# Designing a minibinder against ribosomal silencing factor RsfS

The target is ribosomal silencing factor RsfS from a Myxococcales bacterium.

Target sequence: MTSPTAPTPDTTDAPNQAADDTARRTALQIVGAALDKKAVNAQIVDVRGKVDYCDYVVVMSGRSDRQVTAITKGIDRDLREKHGVRPLGVEGLAQARWVLMDFGDVIVHVFHDEVRGYYDLEALWMDAPRVPYDAAPAD

Starting binder sequence: DMMPYFALLAVKLIRKNGGNMEEVKEFLKKFRKKMEKIQKEIEEEYKDEDSEEARKKIMQKLFKAGHKLFEKLLEEFLEEKKKEQ

Predicted starting complex, target first:
């Protein structure tokens, strides 16, 4: 019997990554709901290790105040009804120019398209990874 | 208006660090007052310009300055909390 050689620790952490990715899954579900309402230029920014108040920032646009409202309400409804997830708070919906949705570890920004360039929110985290999502058209 | 955004950050970060809602309100009052001064300074920088590009630059500068101010005031809050041990 030859002695076995143990080249590396054998623990694979794939299941823990799935559990740690609840916020990532919520961010992806949010984008999915937003795309059903024709949100444009959606980005998921992985801010873990860069800020202390959330894990992901989701930024997107609507082309009008009515579309910003529809996106926000669509996200709220879909997450609640399909996934049992409710925001802790929503701000800015009355004006529908910059809406904030607080999903705990995920913060969502729904901008009117005119407003998004004024703040350039993504530039705060230029070096942060972006989470890819399936942008396949809903038709 | 960027104030709802900074209010959200203040609630989340101050409460995570043992602060209460009265402390959040005091933090935001101080933040708003200092932001008004910064806004006047930035708008003075562009007083002779009236264009869409200038308005965009003003808002971008104000947003960046708001983050720097927020971080500074948050550091001050956290240091005060440590002294209350």
């Amino acid at each position: 019997m030859t002695s076995p050689t143990a080249p590396t620790p054998d623990t694979t952490d794939a299941p823990n990554q799935a559990a740690d990715d609840t916020a990532r899954r919520t961010a992806l579900q949010i984008v999915g709901a937003a795309l059903d309402k024709k949100a444009v230029n959606a980005q998921i920014v992985d801010v873990r290790g860069k800020v202390d108040y959330c894990d992901y920032v989701v930024v997107m646009s609507g082309r009008s105040d009515r579309q910003v409202t529809a996106i926000t309400k669509g996200i709220d409804r879909d997450l609640r009804e399909k996934h049992g997830v409710r925001p802790l708070g929503v701000e800015g919906l009355a004006q529908a120019r910059w809406v904030l949705m607080d999903f705990g570890d995920v913060i969502v920004h729904v901008f009117h398209d005119e407003v998004r360039g004024y703040y350039d929110l993504e530039a705060l985290w230029m070096d942060a990874p972006r989470v890819p999502y399936d942008a396949a058209p809903a038709d | 208006d960027m104030m709802p955004y900074f209010a959200l950050l203040a609630v989340k970060l101050i409460r995570k660090n043992g602060g209460n809602m009265e402390e959040v309100k005091e933090f935001l009052k101080k933040f708003r007052k200092k932001m008004e001064k910064i806004q006047k300074e930035i708008e003075e920088e562009y007083k002779d310009e009236d264009s869409e590009e200038a308005r965009k630059k003003i808002m971008q500068k104000l947003f960046k300055a708001g983050h720097k101010l927020f971080e500074k005031l948050l550091e001050e809050f956290l240091e005060e909390k440590k002294k209350e041990q």

All structures and effects on binding below are a prediction model's estimates, not measurements.

## 1. Y5I/L9F/K12E

In the binder's first helix, Y5 packs against target W98, L100, H109 and L121, and L9 against target Y53. Binder K12 touches target Y53 and I107, forms a salt bridge with D102 and hydrogen-bonds to the G104 backbone.

Predicted affinity is far lower, and the variant has no reliable placement. Putting a negative charge beside target D102 is a plausible cause, though the mutations are not separated.

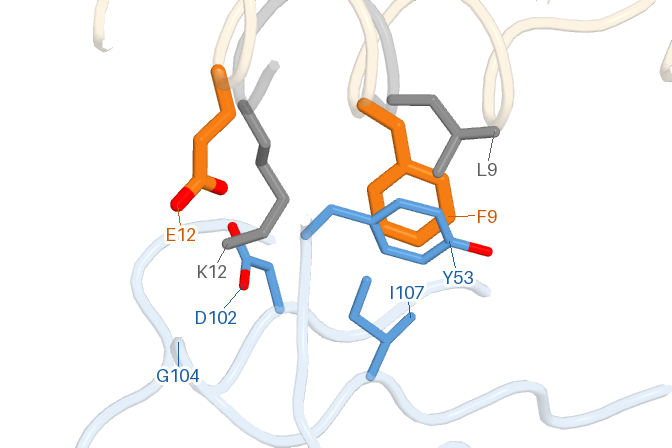
K12E and L9F overlaid on the earlier pose near target Y53, D102, G104 and I107, with old side chains gray, new ones orange and target residues blue. Throughout, dashed lines are the polar contacts of just the one model drawn; the discussion ignores those that don't recur across predictions.

## 2. D1E/K16R/K56R

Binder D1 makes a backbone hydrogen bond to target Y119, K16 bonds to the backbone of target D52, and K56, in the third helix, lies against target G117 and Y118.

The trio is predicted to destabilize the complex severely. All charges are preserved, so side-chain length or shape may matter, but no trustworthy pose shows where.

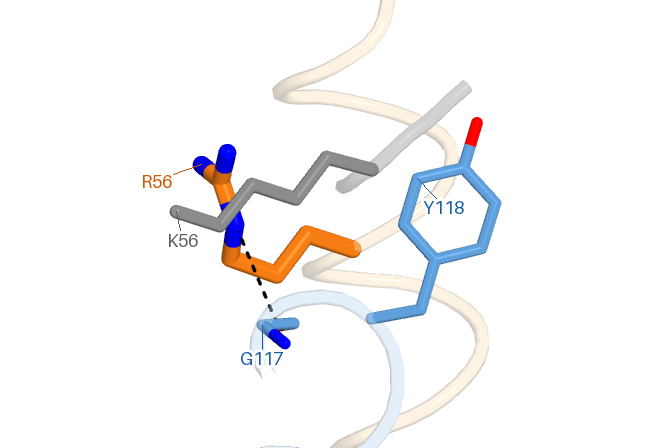
K56R with target G117 and Y118.

## 3. L8F/L13W/K56R

Binder L8 contacts target D102 and I107, L13 contacts target D52 and Y53, and K56 rests on target G117 and Y118.

Predicted affinity is lower. Binder F8 adds target L100 to its partners, but W13 has no consistent contact, R56 only grazes its neighbors, and M2 leaves target W98. These losses may outweigh the gain.

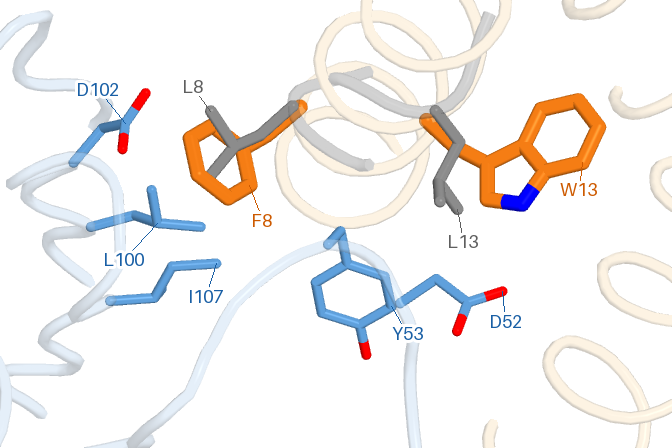
L8F and L13W with target D52, Y53, L100, D102 and I107.

## 4. L8V/L9Y/F63L

Binder L8 sits on target D102 and I107, and L9 on target Y53. Binder F63, in the third helix, meets a hydrophobic patch of target W98, Y119, L121 and L124.

These mutations are predicted to destabilize the complex greatly, and its arrangement becomes uncertain. Shrinking two hydrophobic side chains probably leaves gaps.

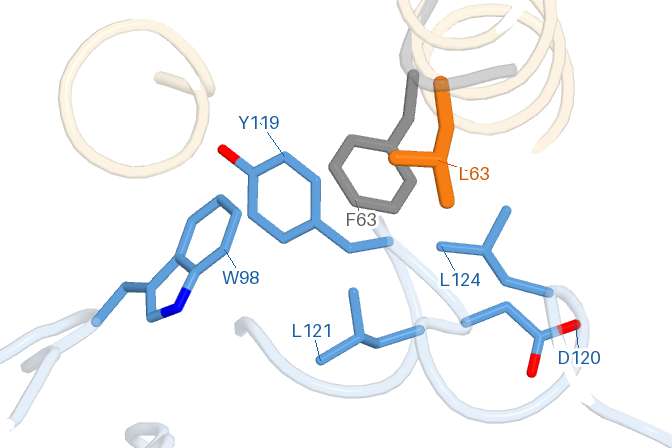
F63L overlaid on the earlier pose, with target W98, Y119, D120, L121 and L124.

## 5. P4M/Y5F/I42V

Binder P4 brushes target E91 and L100, while Y5 packs against target W98, L100, H109 and L121. Binder I42, in the second helix, has no regular target partner.

Predicted affinity falls sharply, with no dependable pose to explain why. Changes at P4 or I42 could affect the binder's own fold, but no single mutation can be blamed.

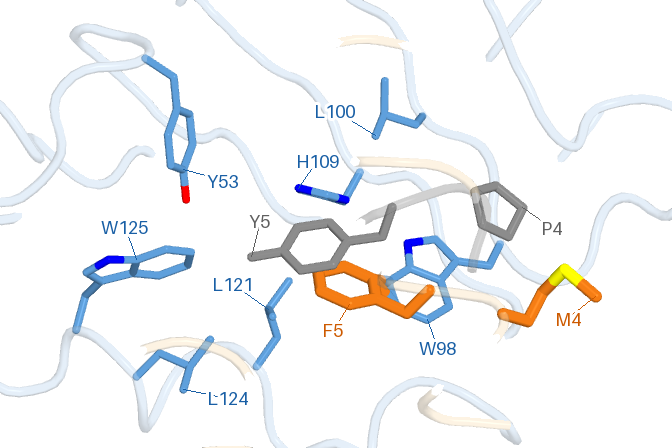
Y5F and P4M with target Y53, W98, L100, H109, L121, L124 and W125.

## 6. M2L/L13N/E52Q

Binder M2 lies on target W98 and Y119, and L13 on target D52 and Y53. Binder E52 packs against and hydrogen-bonds to target Y118.

The result is much lower predicted affinity and an unresolved binding mode. One possibility is that small, polar asparagine covers the target's Y53 ring poorly.

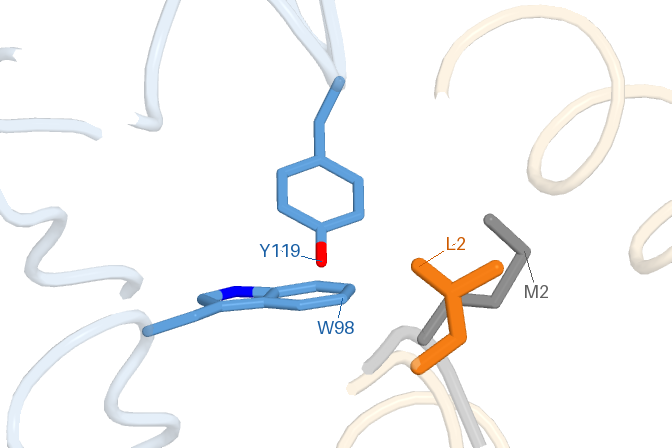
M2L with target W98 and Y119.

## 7. D1M

Binder D1, just ahead of the first helix, makes a backbone hydrogen bond to target Y119.

This mutation alone is predicted to destabilize the complex strongly, leaving no credible pose. A backbone contact does not readily explain that. Aspartate may cap the binder's helix, which both methionine and the glutamate of step 2 would do less well.

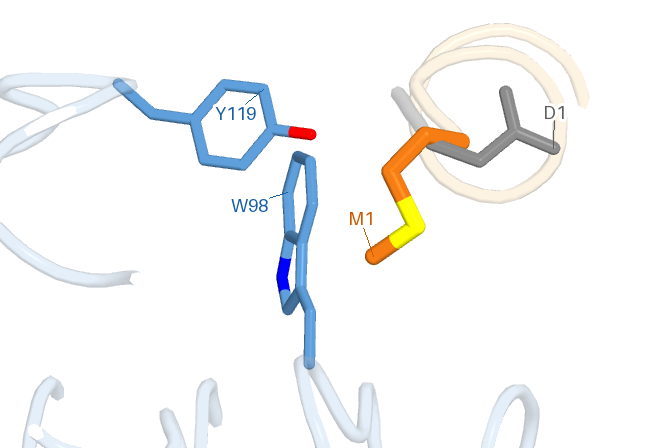
D1M with target W98 and Y119.

## 8. L13M

Binder L13 packs against target loop residues D52 and Y53.

Predicted affinity is higher, and this variant replaces the starting design as the incumbent. Binder M13 has the same partners, so the contacts alone do not explain the gain. A slim, flexible hydrophobic chain may fit here better than branched leucine, bulky tryptophan or polar asparagine.

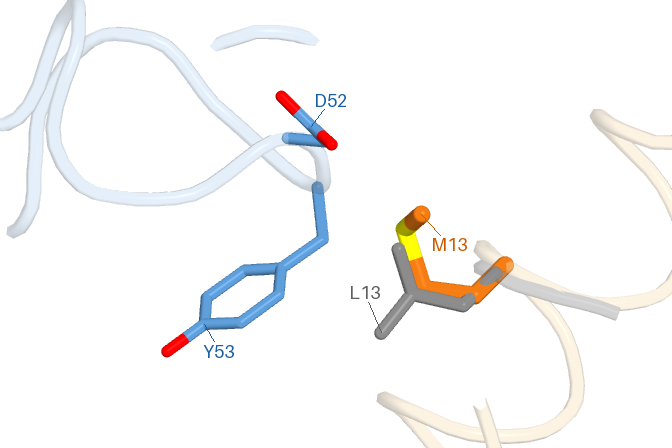
L13M with target D52 and Y53.

## 9. E52K/K56R/M59I

All three binder residues face one target loop: E52 hydrogen-bonds to Y118, K56 touches G117 and Y118, and M59 touches Y118 and Y119.

Against the incumbent, predicted affinity is far lower. Binder I59 keeps its partners, but K52 hardly reaches target Y118, R56 loses target G117, and Q60 loses its backbone-to-backbone bond with target Y118. The hold on this loop seems to loosen.

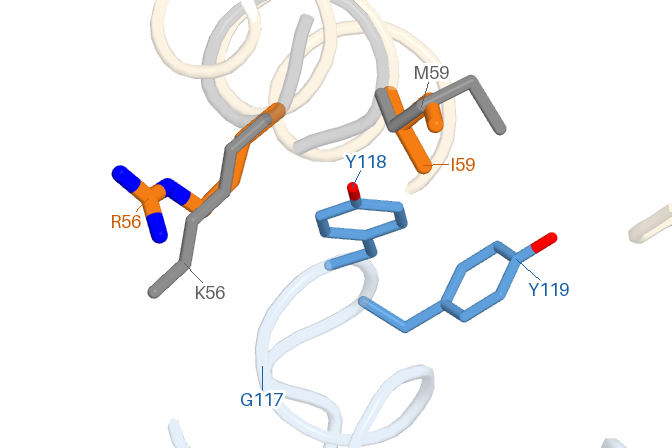
M59I and K56R with target G117, Y118 and Y119.

## 10. P4D/L8I/F63L

Binder P4 grazes target L100, L8 contacts target D102 and I107, and F63 spans target W98, Y119, L121 and L124.

The combination is predicted to destabilize the complex substantially. Binder D4 lands beside the like charge of target E91, I8 shifts to target E91, L100 and D102, and L63 retains only the target's two leucines. Binder D1, M2 and K56 also lose contacts. Charge repulsion and lost aromatic packing probably both contribute.

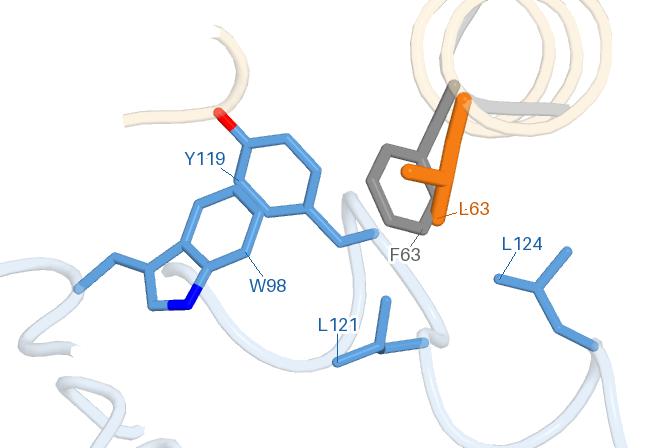
F63L with target W98, Y119, L121 and L124.

## 11. L8H/K16N/H67E

Binder L8 touches target D102 and I107, K16 bonds to the target D52 backbone, and H67 packs against target L124.

Predicted affinity drops steeply, and the model cannot place the binder with confidence. Removing a positive charge and adding a negative one may be unfavorable against this acidic surface.

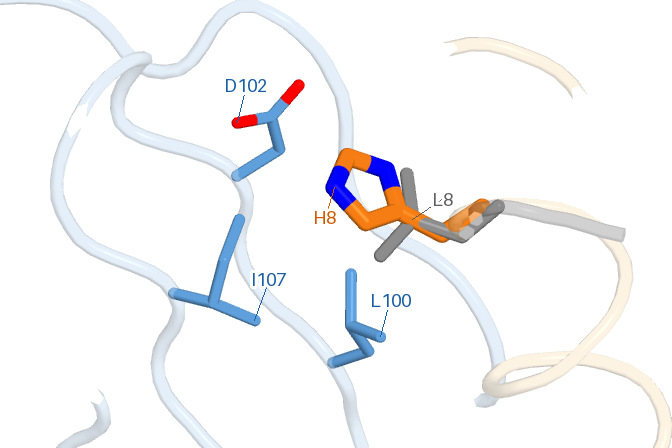
L8H with target L100, D102 and I107.

## 12. K56M/M59Y/Q60S

Binder K56 and M59 line the target loop from G117 to Y119. Binder Q60 hydrogen-bonds to the backbones of target G117 and Y118 and touches D120.

A large destabilization of the complex is predicted, with no clear pose. Serine may be too short to replace glutamine's bond, and tyrosine may crowd the loop.

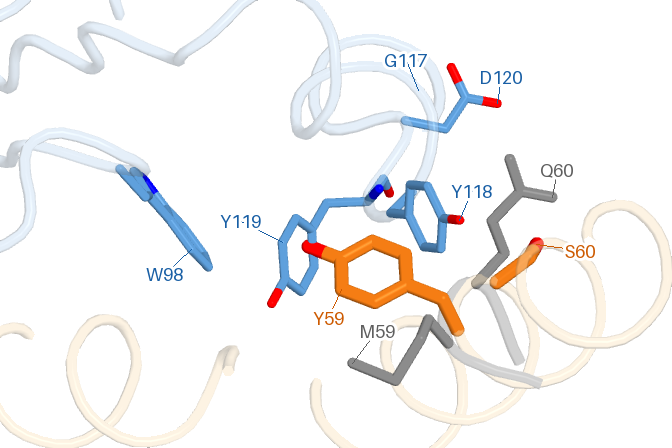
M59Y and Q60S overlaid on the earlier pose, with target W98, G117, Y118, Y119 and D120.

## 13. Y5F/E71L/E75K

Binder Y5 packs against target W98, L100 and H109. Binder E71 and E75, farther along the third helix, make no lasting target contact.

Together these are predicted to stabilize the complex, and all join L13M in the incumbent. Binder F5 keeps the same partners, L71 reaches target Y53, and H67 gains a hydrogen bond to it, while K75 stays unengaged. Binder L8 trades target I107 for E91, and K16 loses its bond to target D52.

Better coverage of target Y53 and less negative charge on the binder may explain the gain. Y5F, also present in step 5, is evidently tolerated here, but its own effect is unknown.

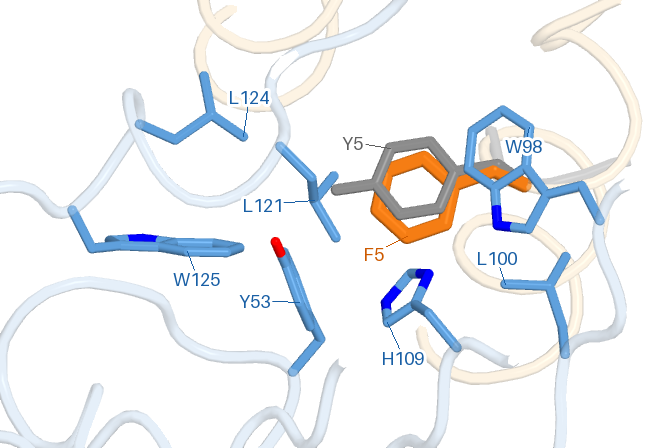
Y5F with target Y53, W98, L100, H109, L121, L124 and W125.

## 14. L9I/M13F/E52Y

Binder L9 touches target Y53, M13 touches target D52 and Y53, and binder E52 hydrogen-bonds to target Y118.

Predicted affinity is much lower than the incumbent's. Binder I9 stays on target Y53, but F13 leaves it and only skims target D52. Binder Y52 packs against target Y118 without the hydrogen bond, while K12 loses target I107 and F63 loses target Y119. As with tryptophan in step 3, a rigid ring seems ill suited to position 13.

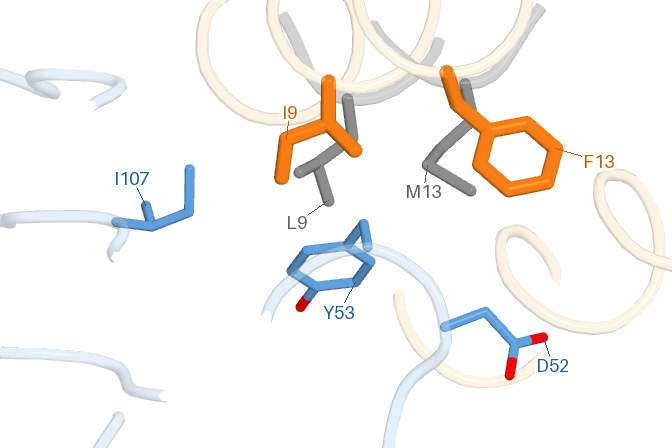
L9I and M13F with target D52, Y53 and I107.

## 15. F63V

Binder F63 covers target W98, Y119, L121 and L124.

By itself, this mutation is predicted to destabilize the complex severely, and no convincing pose remains. Valine is probably too small to span the patch, consistent with leucine's reduced reach in step 10.

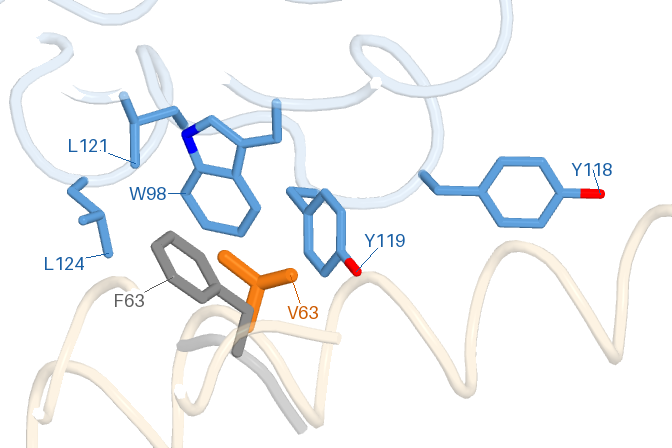
F63V overlaid on the earlier pose, with target W98, Y118, Y119, L121 and L124.

## 16. P4R/L8F/K72E

Binder P4 lightly touches target L100, L8 packs against target E91, and K72 has no persistent target contact.

Predicted affinity is higher, and all three mutations are carried forward. Binder R4 hydrogen-bonds to the target W98 backbone, and F8 spreads over target G89, E91, L100, M101 and D102. Binder E72 remains unengaged. The hydrogen bonds from binder D1 and E52 disappear, as does the contact of M13 with target D52.

Broader coverage of the target's strands likely outweighs those losses. Credit cannot be divided, especially since L8F accompanied lower predicted affinity in step 3.

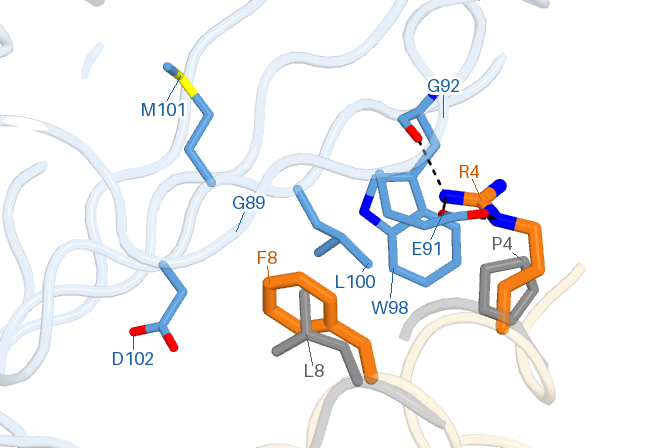
L8F and P4R with target G89, E91, G92, W98, L100, M101 and D102.

## The resulting design

The best design carries P4R/Y5F/L8F/L13M/E71L/K72E/E75K. Its predicted affinity is far higher than the starting design's, and its interface is modelled with confidence.

Final binder sequence: DMMRFFAFLAVKMIRKNGGNMEEVKEFLKKFRKKMEKIQKEIEEEYKDEDSEEARKKIMQKLFKAGHKLFLELLKEFLEEKKKEQ

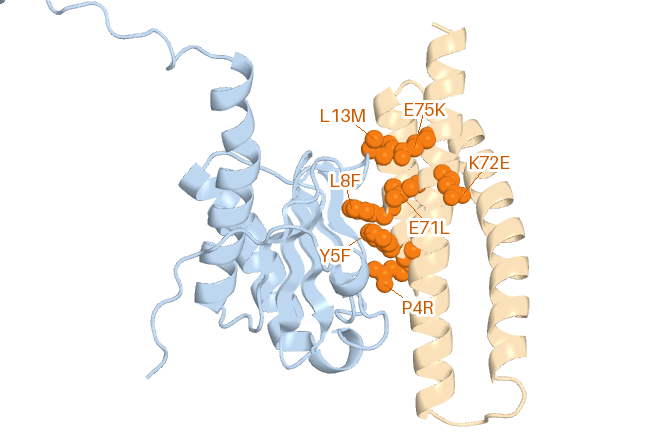
The final complex, with the target pale blue, the binder pale orange and side chains that differ from the start as orange spheres.

## What the predictions favor

The predictions favor aromatic rings on the target's hydrophobic surface: binder F63 over W98, Y119, L121 and L124, with binder F5 and F8 on the strands around L100. Target Y53 is best surrounded by binder L9, M13, H67 and L71, with flexible methionine preferred at 13.

The favored polar contacts are binder K12 with target D102 and G104, binder R4 with the target W98 backbone, and binder Q60 with the target G117 backbone. The long chains of binder K56 and M59 stay against target Y118.

Single mutations argue against valine at binder position 63 and methionine at position 1. Combined mutations suggest, less certainly, avoiding acidic residues at binder positions 4 and 12, aromatic rings at 13 and arginine at 56.